The target was a type II toxin-antitoxin system RelE/ParE family toxin from Capnocytophaga canimorsus.

Target sequence: MSRLVVWTRIAENELYNSLDYWMKHNKSSVYSNKVFSSVQANLKLLIKNPYLGSPFRYAGVRRFTIMKRFSLYYYFDDDYLYIVHFWDNSRDLENF

Starting minibinder sequence: MTVKEFLEKLKEKFPKAKEQVEKVEELMKGYEGADERDKGIIVQIFLVALIEKSGLSEKEKKEIKKEVKKFIKELLSQ

Predicted structure:
Amino acid sequence: MSRLVVWTRIAENELYNSLDYWMKHNKSSVYSNKVFSSVQANLKLLIKNPYLGSPFRYAGVRRFTIMKRFSLYYYFDDDYLYIVHFWDNSRDLENF
Amino acid sequence: MTVKEFLEKLKEKFPKAKEQVEKVEELMKGYEGADERDKGIIVQIFLVALIEKSGLSEKEKKEIKKEVKKFIKELLSQ
Repeated sequence: MSRLVVWTRIAENELYNSLDYWMKHNKSSVYSNKVFSSVQANLKLLIKNPYLGSPFRYAGVRRFTIMKRFSLYYYFDDDYLYIVHFWDNSRDLENF
Repeated sequence: MTVKEFLEKLKEKFPKAKEQVEKVEELMKGYEGADERDKGIIVQIFLVALIEKSGLSEKEKKEIKKEVKKFIKELLSQ
């Protein structure tokens, strides 16, 4: 059974800040649209098999890398996949 | 129910987990600015990790996780 995806406001803001950065940097929405689409496609994989990401720290949080550049940090139970951080590895050095 | 009220309820219902709940309360000081929904999700992560490392029985761990899941479902349903 597929899990429901729940974004923290923290992670949601991180995603949109990254998409906005690349749109402004490239003077185009093309790359940001590609990133958003890739996030959605990979979330479909993760809700079916949340063990695809690698263990991260002791808290049961996992990390899944998208497009060799972005990381989804997530936690899950039987009903939900919780996205707790979205990390742009080329820009963001902030800790989780 | 707020995250603060939930944690107090857990300490009352599961006194053997008081130490773990108090450690979660301390860790949550770093998230005072987050909304209640985010706080609940983050509390779940910290609490489950701490009780799994604890000397609590498997029955107690299961019961605490059940209470946490119930709280999260209520919180997400708004």

All structures and binding effects below came from computation, not measurement.

In the first trial, grafting I41M+Q44W+L76M onto the starting binder greatly loosened its predicted grip. On helix 3, I41 had rested against target T8 and Y82, while Q44 lay on target Y75 and hydrogen-bonded to Y82. On helix 4, L76 had covered target V6 and Y80. The variant could not be placed reliably, so crowding by tryptophan was only one possible cause.

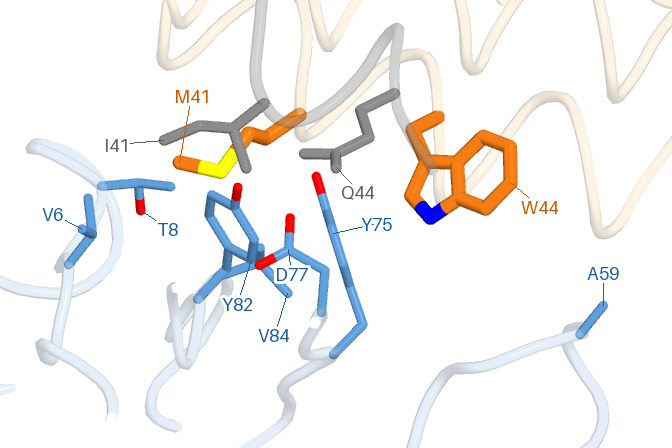
I41M+Q44W near target T8, Y75 and Y82, with old side chains gray, new ones orange and target residues blue. Each close-up shows one of several predicted models, with close polar atoms joined by dashes; the discussion ignores those that don't recur across predictions.

With D35S+I45T+K73N, binding was expected to decrease relative to the parent sequence, still the starting design. Loop residue 35 lost its salt bridge to target R9, and helix 4 residue 73 lost one to target D79. On helix 3, the smaller, polar T45 kept target Y75 but lost V61. New contacts from binder Y31 to target H85 and binder V48 to target Y75 apparently did not compensate.

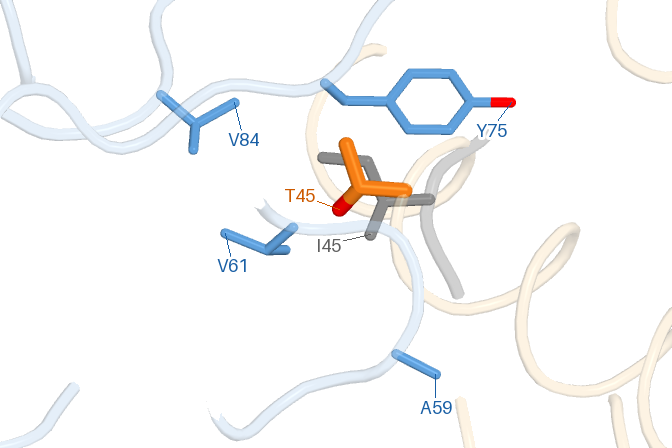
I45T beside target V61 and Y75.

I41L+Q44E+K73L was predicted to be strongly detrimental to binding. No dependable pose emerged. The mutations reshaped the side chain against target T8 and Y82, put an acid near target D77 and removed the lysine paired with target D79. The charge changes plausibly suited this acidic loop poorly.

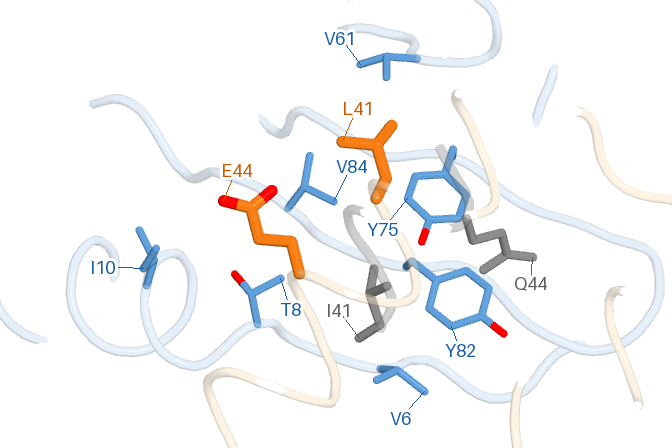
I41L+Q44E near target T8, Y75 and Y82.

Given D38Q+I45Y+A49W, predicted binding dropped sharply. On helix 3, D38 had hydrogen-bonded to the backbone of target R9 and I10, I45 had sat against target V61 and Y75, and A49 had grazed target Y58 and A59. All three replacements were larger and may not have fitted, but no trustworthy pose was available to show it.

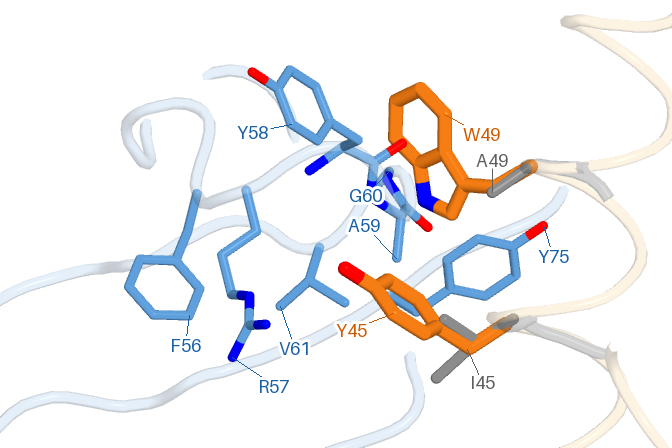
I45Y+A49W laid onto the parent pose, near target Y58, A59, V61 and Y75.

D38T+A49S+L76I was predicted to reduce affinity. T38 kept the hydrogen bond to the target's R9 backbone but lost the one to I10, and binder R37 lost its bond to the target's W7 backbone. S49 only brushed target A59, while I76 retained target V6 and Y80. The thinner set of backbone bonds was the likeliest cost.

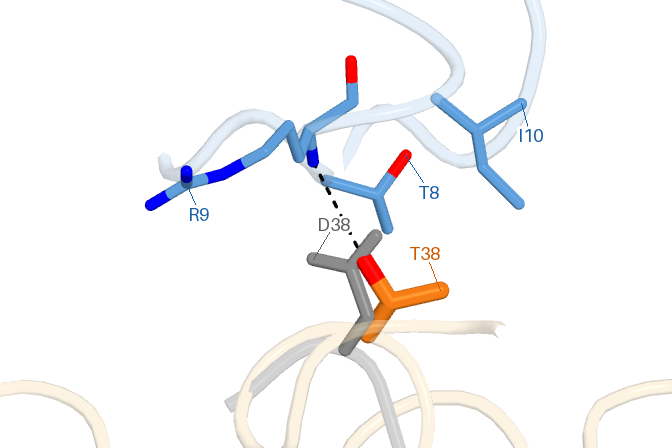
D38T beside target T8, R9 and I10.

For Q44M+L76V, the model indicated improved binding, and this variant became the parent sequence. M44 gave up glutamine's hydrogen bond to target Y82 and instead nestled against both Y75 and Y82, an aromatic surface plausibly suited to a flexible, nonpolar chain. The smaller V76 still reached target V6 and Y80. Neither mutation was tested alone.

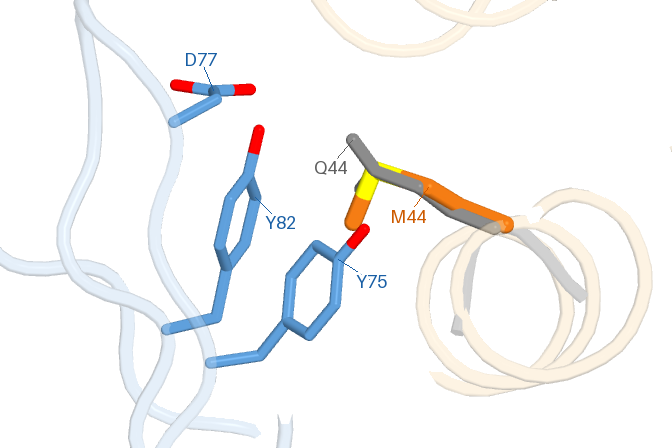
Q44M among target Y75, D77 and Y82.

Adding A49N+I72V to the parent sequence loosened its predicted grip. A49 had lain against target A59, whereas N49 leaned on target Y58 and hydrogen-bonded to the A59 backbone. On helix 4, V72 kept isoleucine's contact with target Y82, and binder Y31 gained one with target I10. These contacts did not explain the decline.

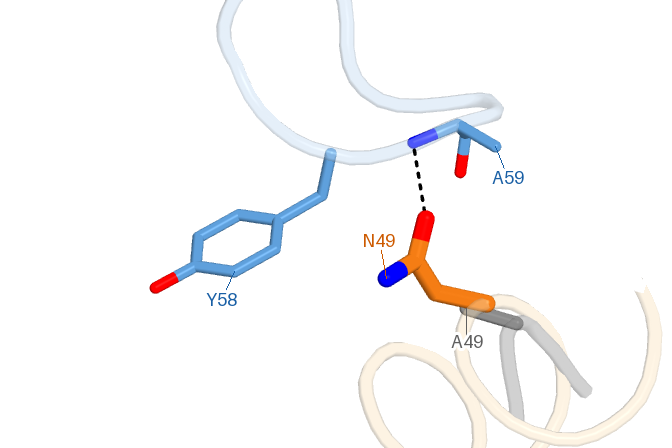
A49N beside target Y58 and A59.

With F46Y+I72V+K73H, binding was expected to increase, and all three mutations were carried forward. K73 had formed a salt bridge with target D79. H73 instead hydrogen-bonded to target D77 and Y82 and fitted against D79 and Y80, consistent with a compact ring that can both donate and accept hydrogen bonds. Y46 on helix 3 kept target Y58, and V72 kept Y82. Histidine was therefore the most visible change, though its effect was not isolated.

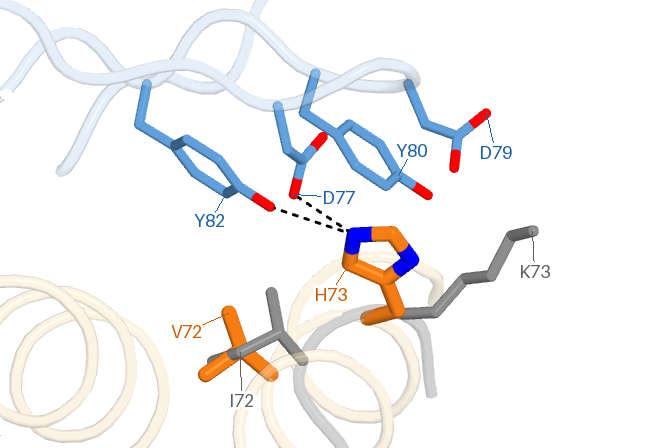
K73H+I72V near target D77, D79, Y80 and Y82.

R37I+I45K+Y46A was computed to be highly detrimental, and the binder's position became uncertain. R37 on helix 3 had bonded to the target's W7 backbone. Lysine brought a charge to the site against target V61 and Y75, and alanine removed the ring that met target Y58. Any of these could have mattered.

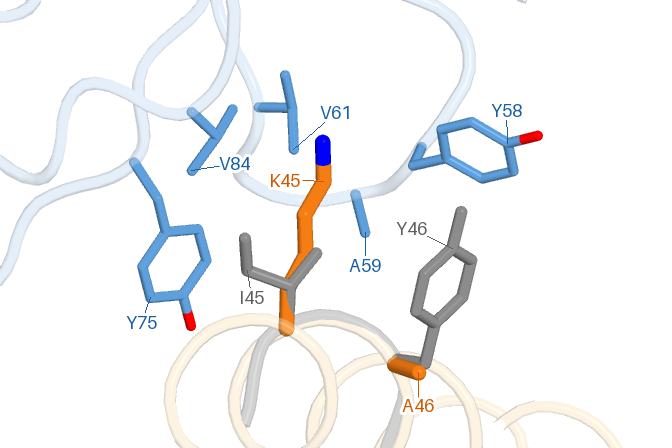
I45K+Y46A laid onto the parent pose, near target Y58, V61 and Y75.

Given R37E+K69W, predicted binding fell steeply, again without a credible pose. Glutamate reversed the charge of the residue bonded to the target's W7 backbone. On helix 4, tryptophan replaced a lysine resting on target D77. Losing two positive charges may have been costly beside the acidic loop.

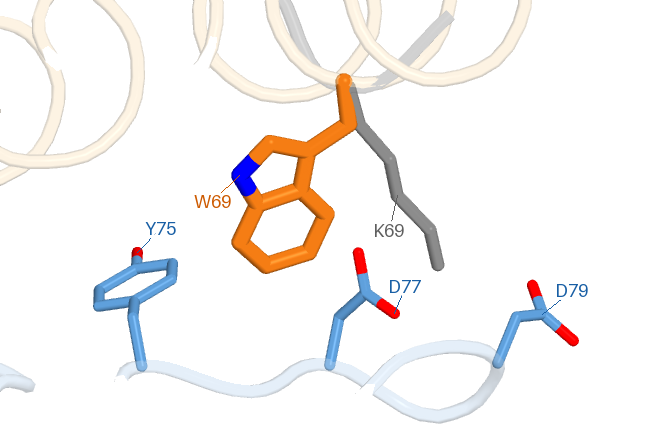
K69W laid onto the parent pose, near target Y75, D77 and D79.

V48N+A49N+E52D, all on helix 3, was predicted to enhance affinity and became the parent sequence. V48 and A49 had only skimmed the target. N48 now hydrogen-bonded to target Y75, while N49 lay against target Y58 and A59 and bonded to the A59 backbone. Residue 52 had no lasting target contact before or after. Short amides seemed to suit this edge, although A49N had earlier appeared in a losing pair, so its value probably depended on the accompanying mutations.

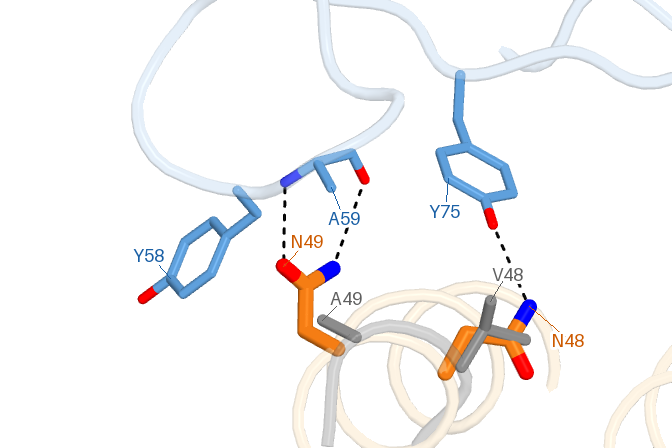
A49N+V48N beside target Y58, A59 and Y75.

For M44W+Y46F+S77W, the model indicated severely impaired binding. W44 hydrogen-bonded to target D77 and kept Y82 but lost Y75, while F46 stayed on target Y58. On helix 4, binder S77 had scarcely reached target Y80, whereas W77 bonded to it and also touched V6. Binder K69 gained salt bridges to target D77 and D79, but binder I45 lost target V61 and binder N49 lost target Y58. The additions perhaps came at the expense of helix 3's fit.

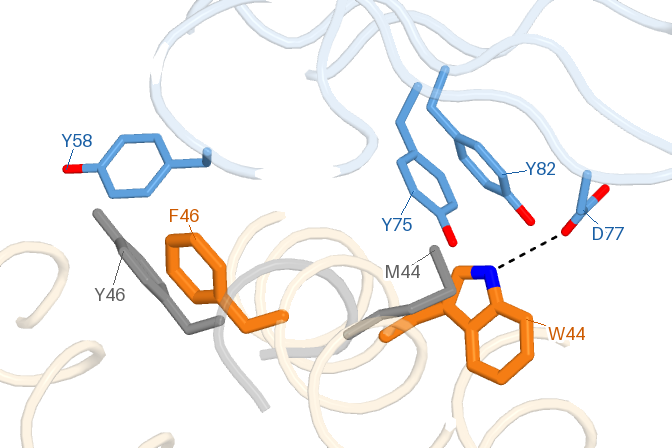
M44W+Y46F near target Y58, Y75, D77 and Y82.

Introducing D38V+M44H+I45F greatly weakened the predicted grip and left no reliable pose. Valine could not reproduce aspartate's side-chain hydrogen bonding at the target's R9 and I10 backbone. The other mutations put rigid rings where M44 and I45 had fitted against target Y75, Y82 and V61. Their separate costs were unknown.

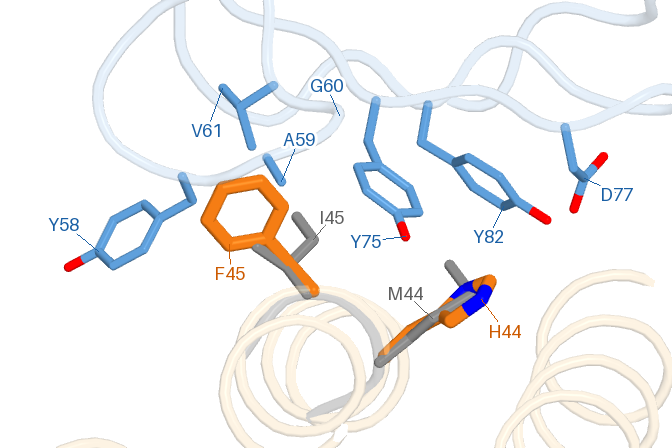
I45F+M44H laid onto the parent pose, near target V61, Y75 and Y82.

With M44W+Y46F, binding was expected to decrease markedly, so this pair was damaging even without S77W. W44 touched target Y75 and Y82 and bonded to D77, and F46 retained target Y58, but binder V72 lost target Y82. Because F46 had been tolerated in earlier parent sequences, the bulky tryptophan was the stronger suspect.

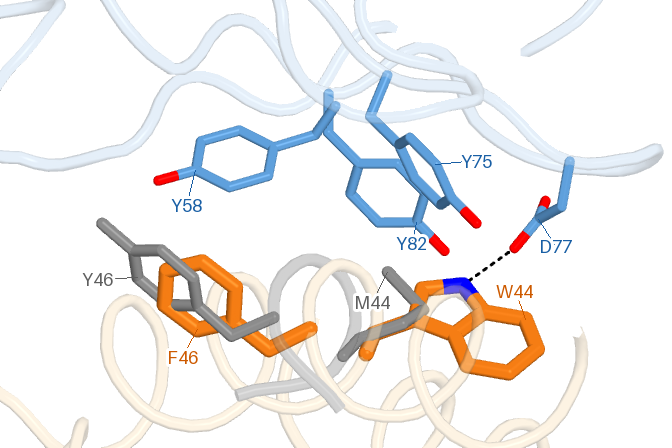
M44W+Y46F beside target Y58, Y75, D77 and Y82.

V72L+V76S+S77A was predicted to be very detrimental, and the binder shifted on the target. L72 hardly reached target Y82, S76 lost valine's contacts with target V6 and Y80, and A77 had no stable contact. Binder I42 gained target V84 and binder K69 formed a salt bridge with target D77, but binder I45 and N48 lost target V61 and Y75, respectively. Helix 4's nonpolar contacts may have helped hold the whole binder in position.

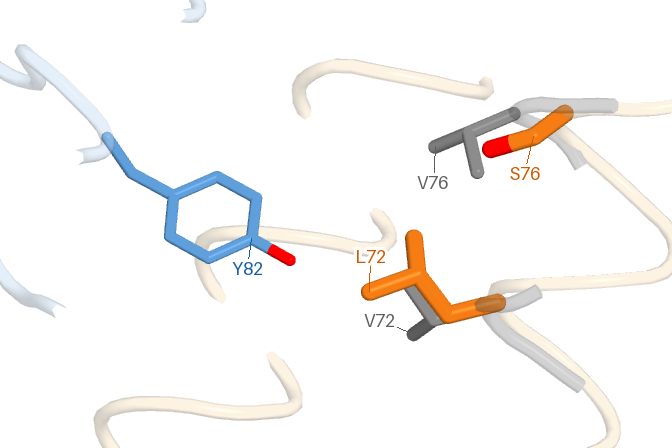
V76S+V72L near target Y82, with the old binder laid onto the new pose.

Given D38A+V72F+S77L, predicted binding dropped heavily, and no convincing pose was found. Alanine removed the carboxylate beside the target's R9 and I10 backbone, while larger side chains were introduced facing target Y82 and Y80. Either lost hydrogen bonds or crowding could have been responsible.

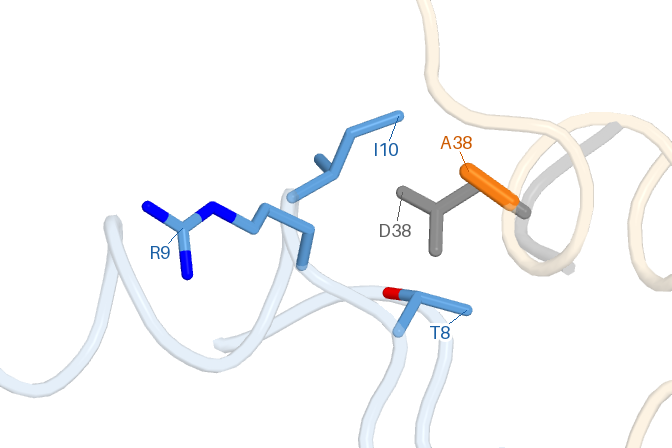
D38A laid onto the parent pose, beside target T8, R9 and I10.

D35S+I42V+N48R was predicted to reduce affinity substantially. Binder residues 35 and 42 lost only marginal contacts with target R9 and I10. R48 still hydrogen-bonded to target Y75, but binder V72 came away from target Y82. The longer arginine may have disturbed the fit, although these modest changes did not account well for so large a decline.

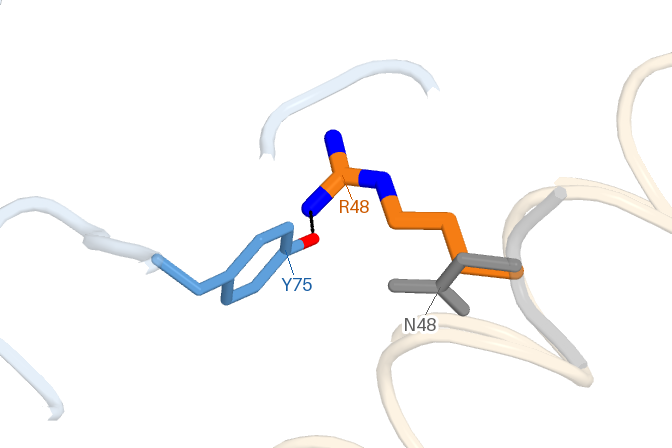
N48R beside target Y75.

For M44R+Y46L+H73K, the model indicated impaired binding. R44 formed a salt bridge with target D77 and a hydrogen bond with Y82, and L46 kept target Y58. K73 exchanged histidine's hydrogen bonds for a salt bridge with target D79. Binder I41 and I45 gained contacts with target Y75 and V84, respectively, but binder N48 and N49 lost their bonds to target Y75 and A59. The added charge pairs apparently did not repay these losses.

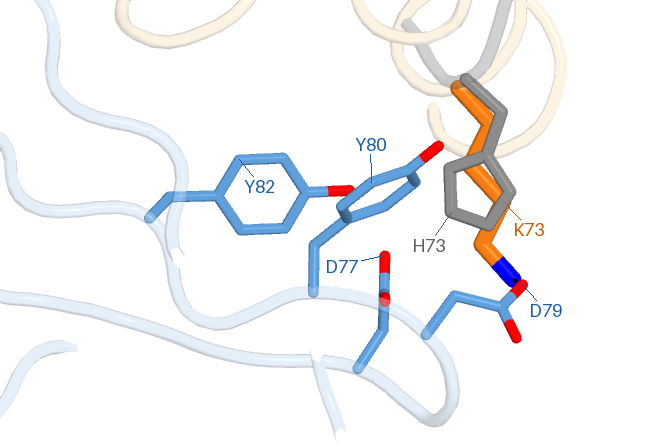
H73K among target D77, D79, Y80 and Y82.

Grafting M44F+N49A+H73K onto the parent sequence greatly loosened its predicted grip. F44 kept target Y75 and Y82, but A49 lost target Y58 and the bond to the A59 backbone, and K73 merely grazed target Y80. Binder I45 also lost target V61. Although binder K69 gained salt bridges to target D77 and D79, they again seemed a poor substitute for close fit.

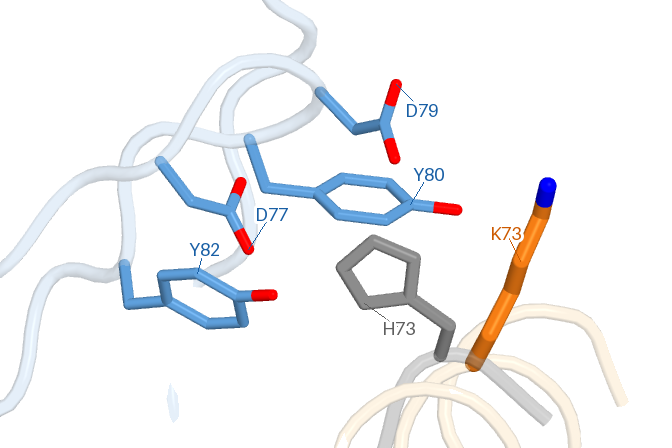
H73K near target D77, D79, Y80 and Y82.

The best design combined Q44M+F46Y+V48N+A49N+E52D+I72V+K73H+L76V. It was predicted to bind far better than the starting design, with a confidently modelled interface.

Final sequence: MTVKEFLEKLKEKFPKAKEQVEKVEELMKGYEGADERDKGIIVMIYLNNLIDKSGLSEKEKKEIKKEVKKFVHELVSQ

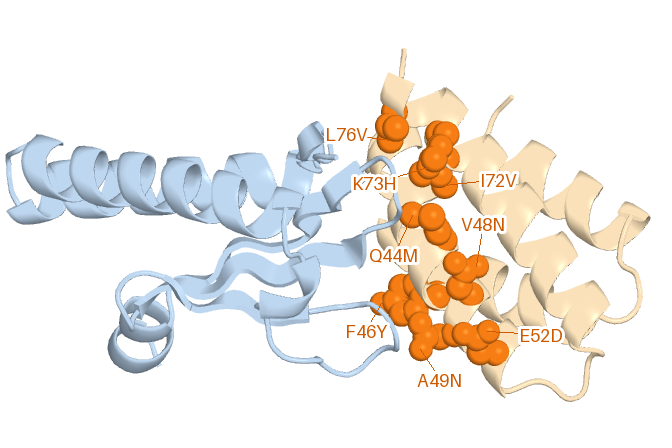
The final complex, with the target pale blue, the binder pale orange and side chains that differ from the start as orange spheres.

The predictions favored moderately sized nonpolar side chains against the target's strands. These were binder I41 on target T8 and Y82, M44 on Y75 and Y82, I45 on V61 and Y75, V72 on Y82, and V76 on V6 and Y80. Binder Y46 added a ring against target Y58, and binder K69 rested on target D77.

Around this core, they favored specific hydrogen bonds. Binder R37 and D38 held the target's backbone at W7, R9 and I10, and every variant replacing either fared worse. Asparagines at binder 48 and 49 engaged target Y75 and the A59 backbone, while histidine at binder 73 linked target D77 and Y82.

The predictions disfavored variants with rings at binder 44 or 45, polar residues at 45 or 76, or residues larger than isoleucine at 72. Extra salt bridges to target D77 and D79 did not rescue designs that lost packing or hydrogen bonds elsewhere. Because every trial combined mutations, these preferences remained inferences about individual positions.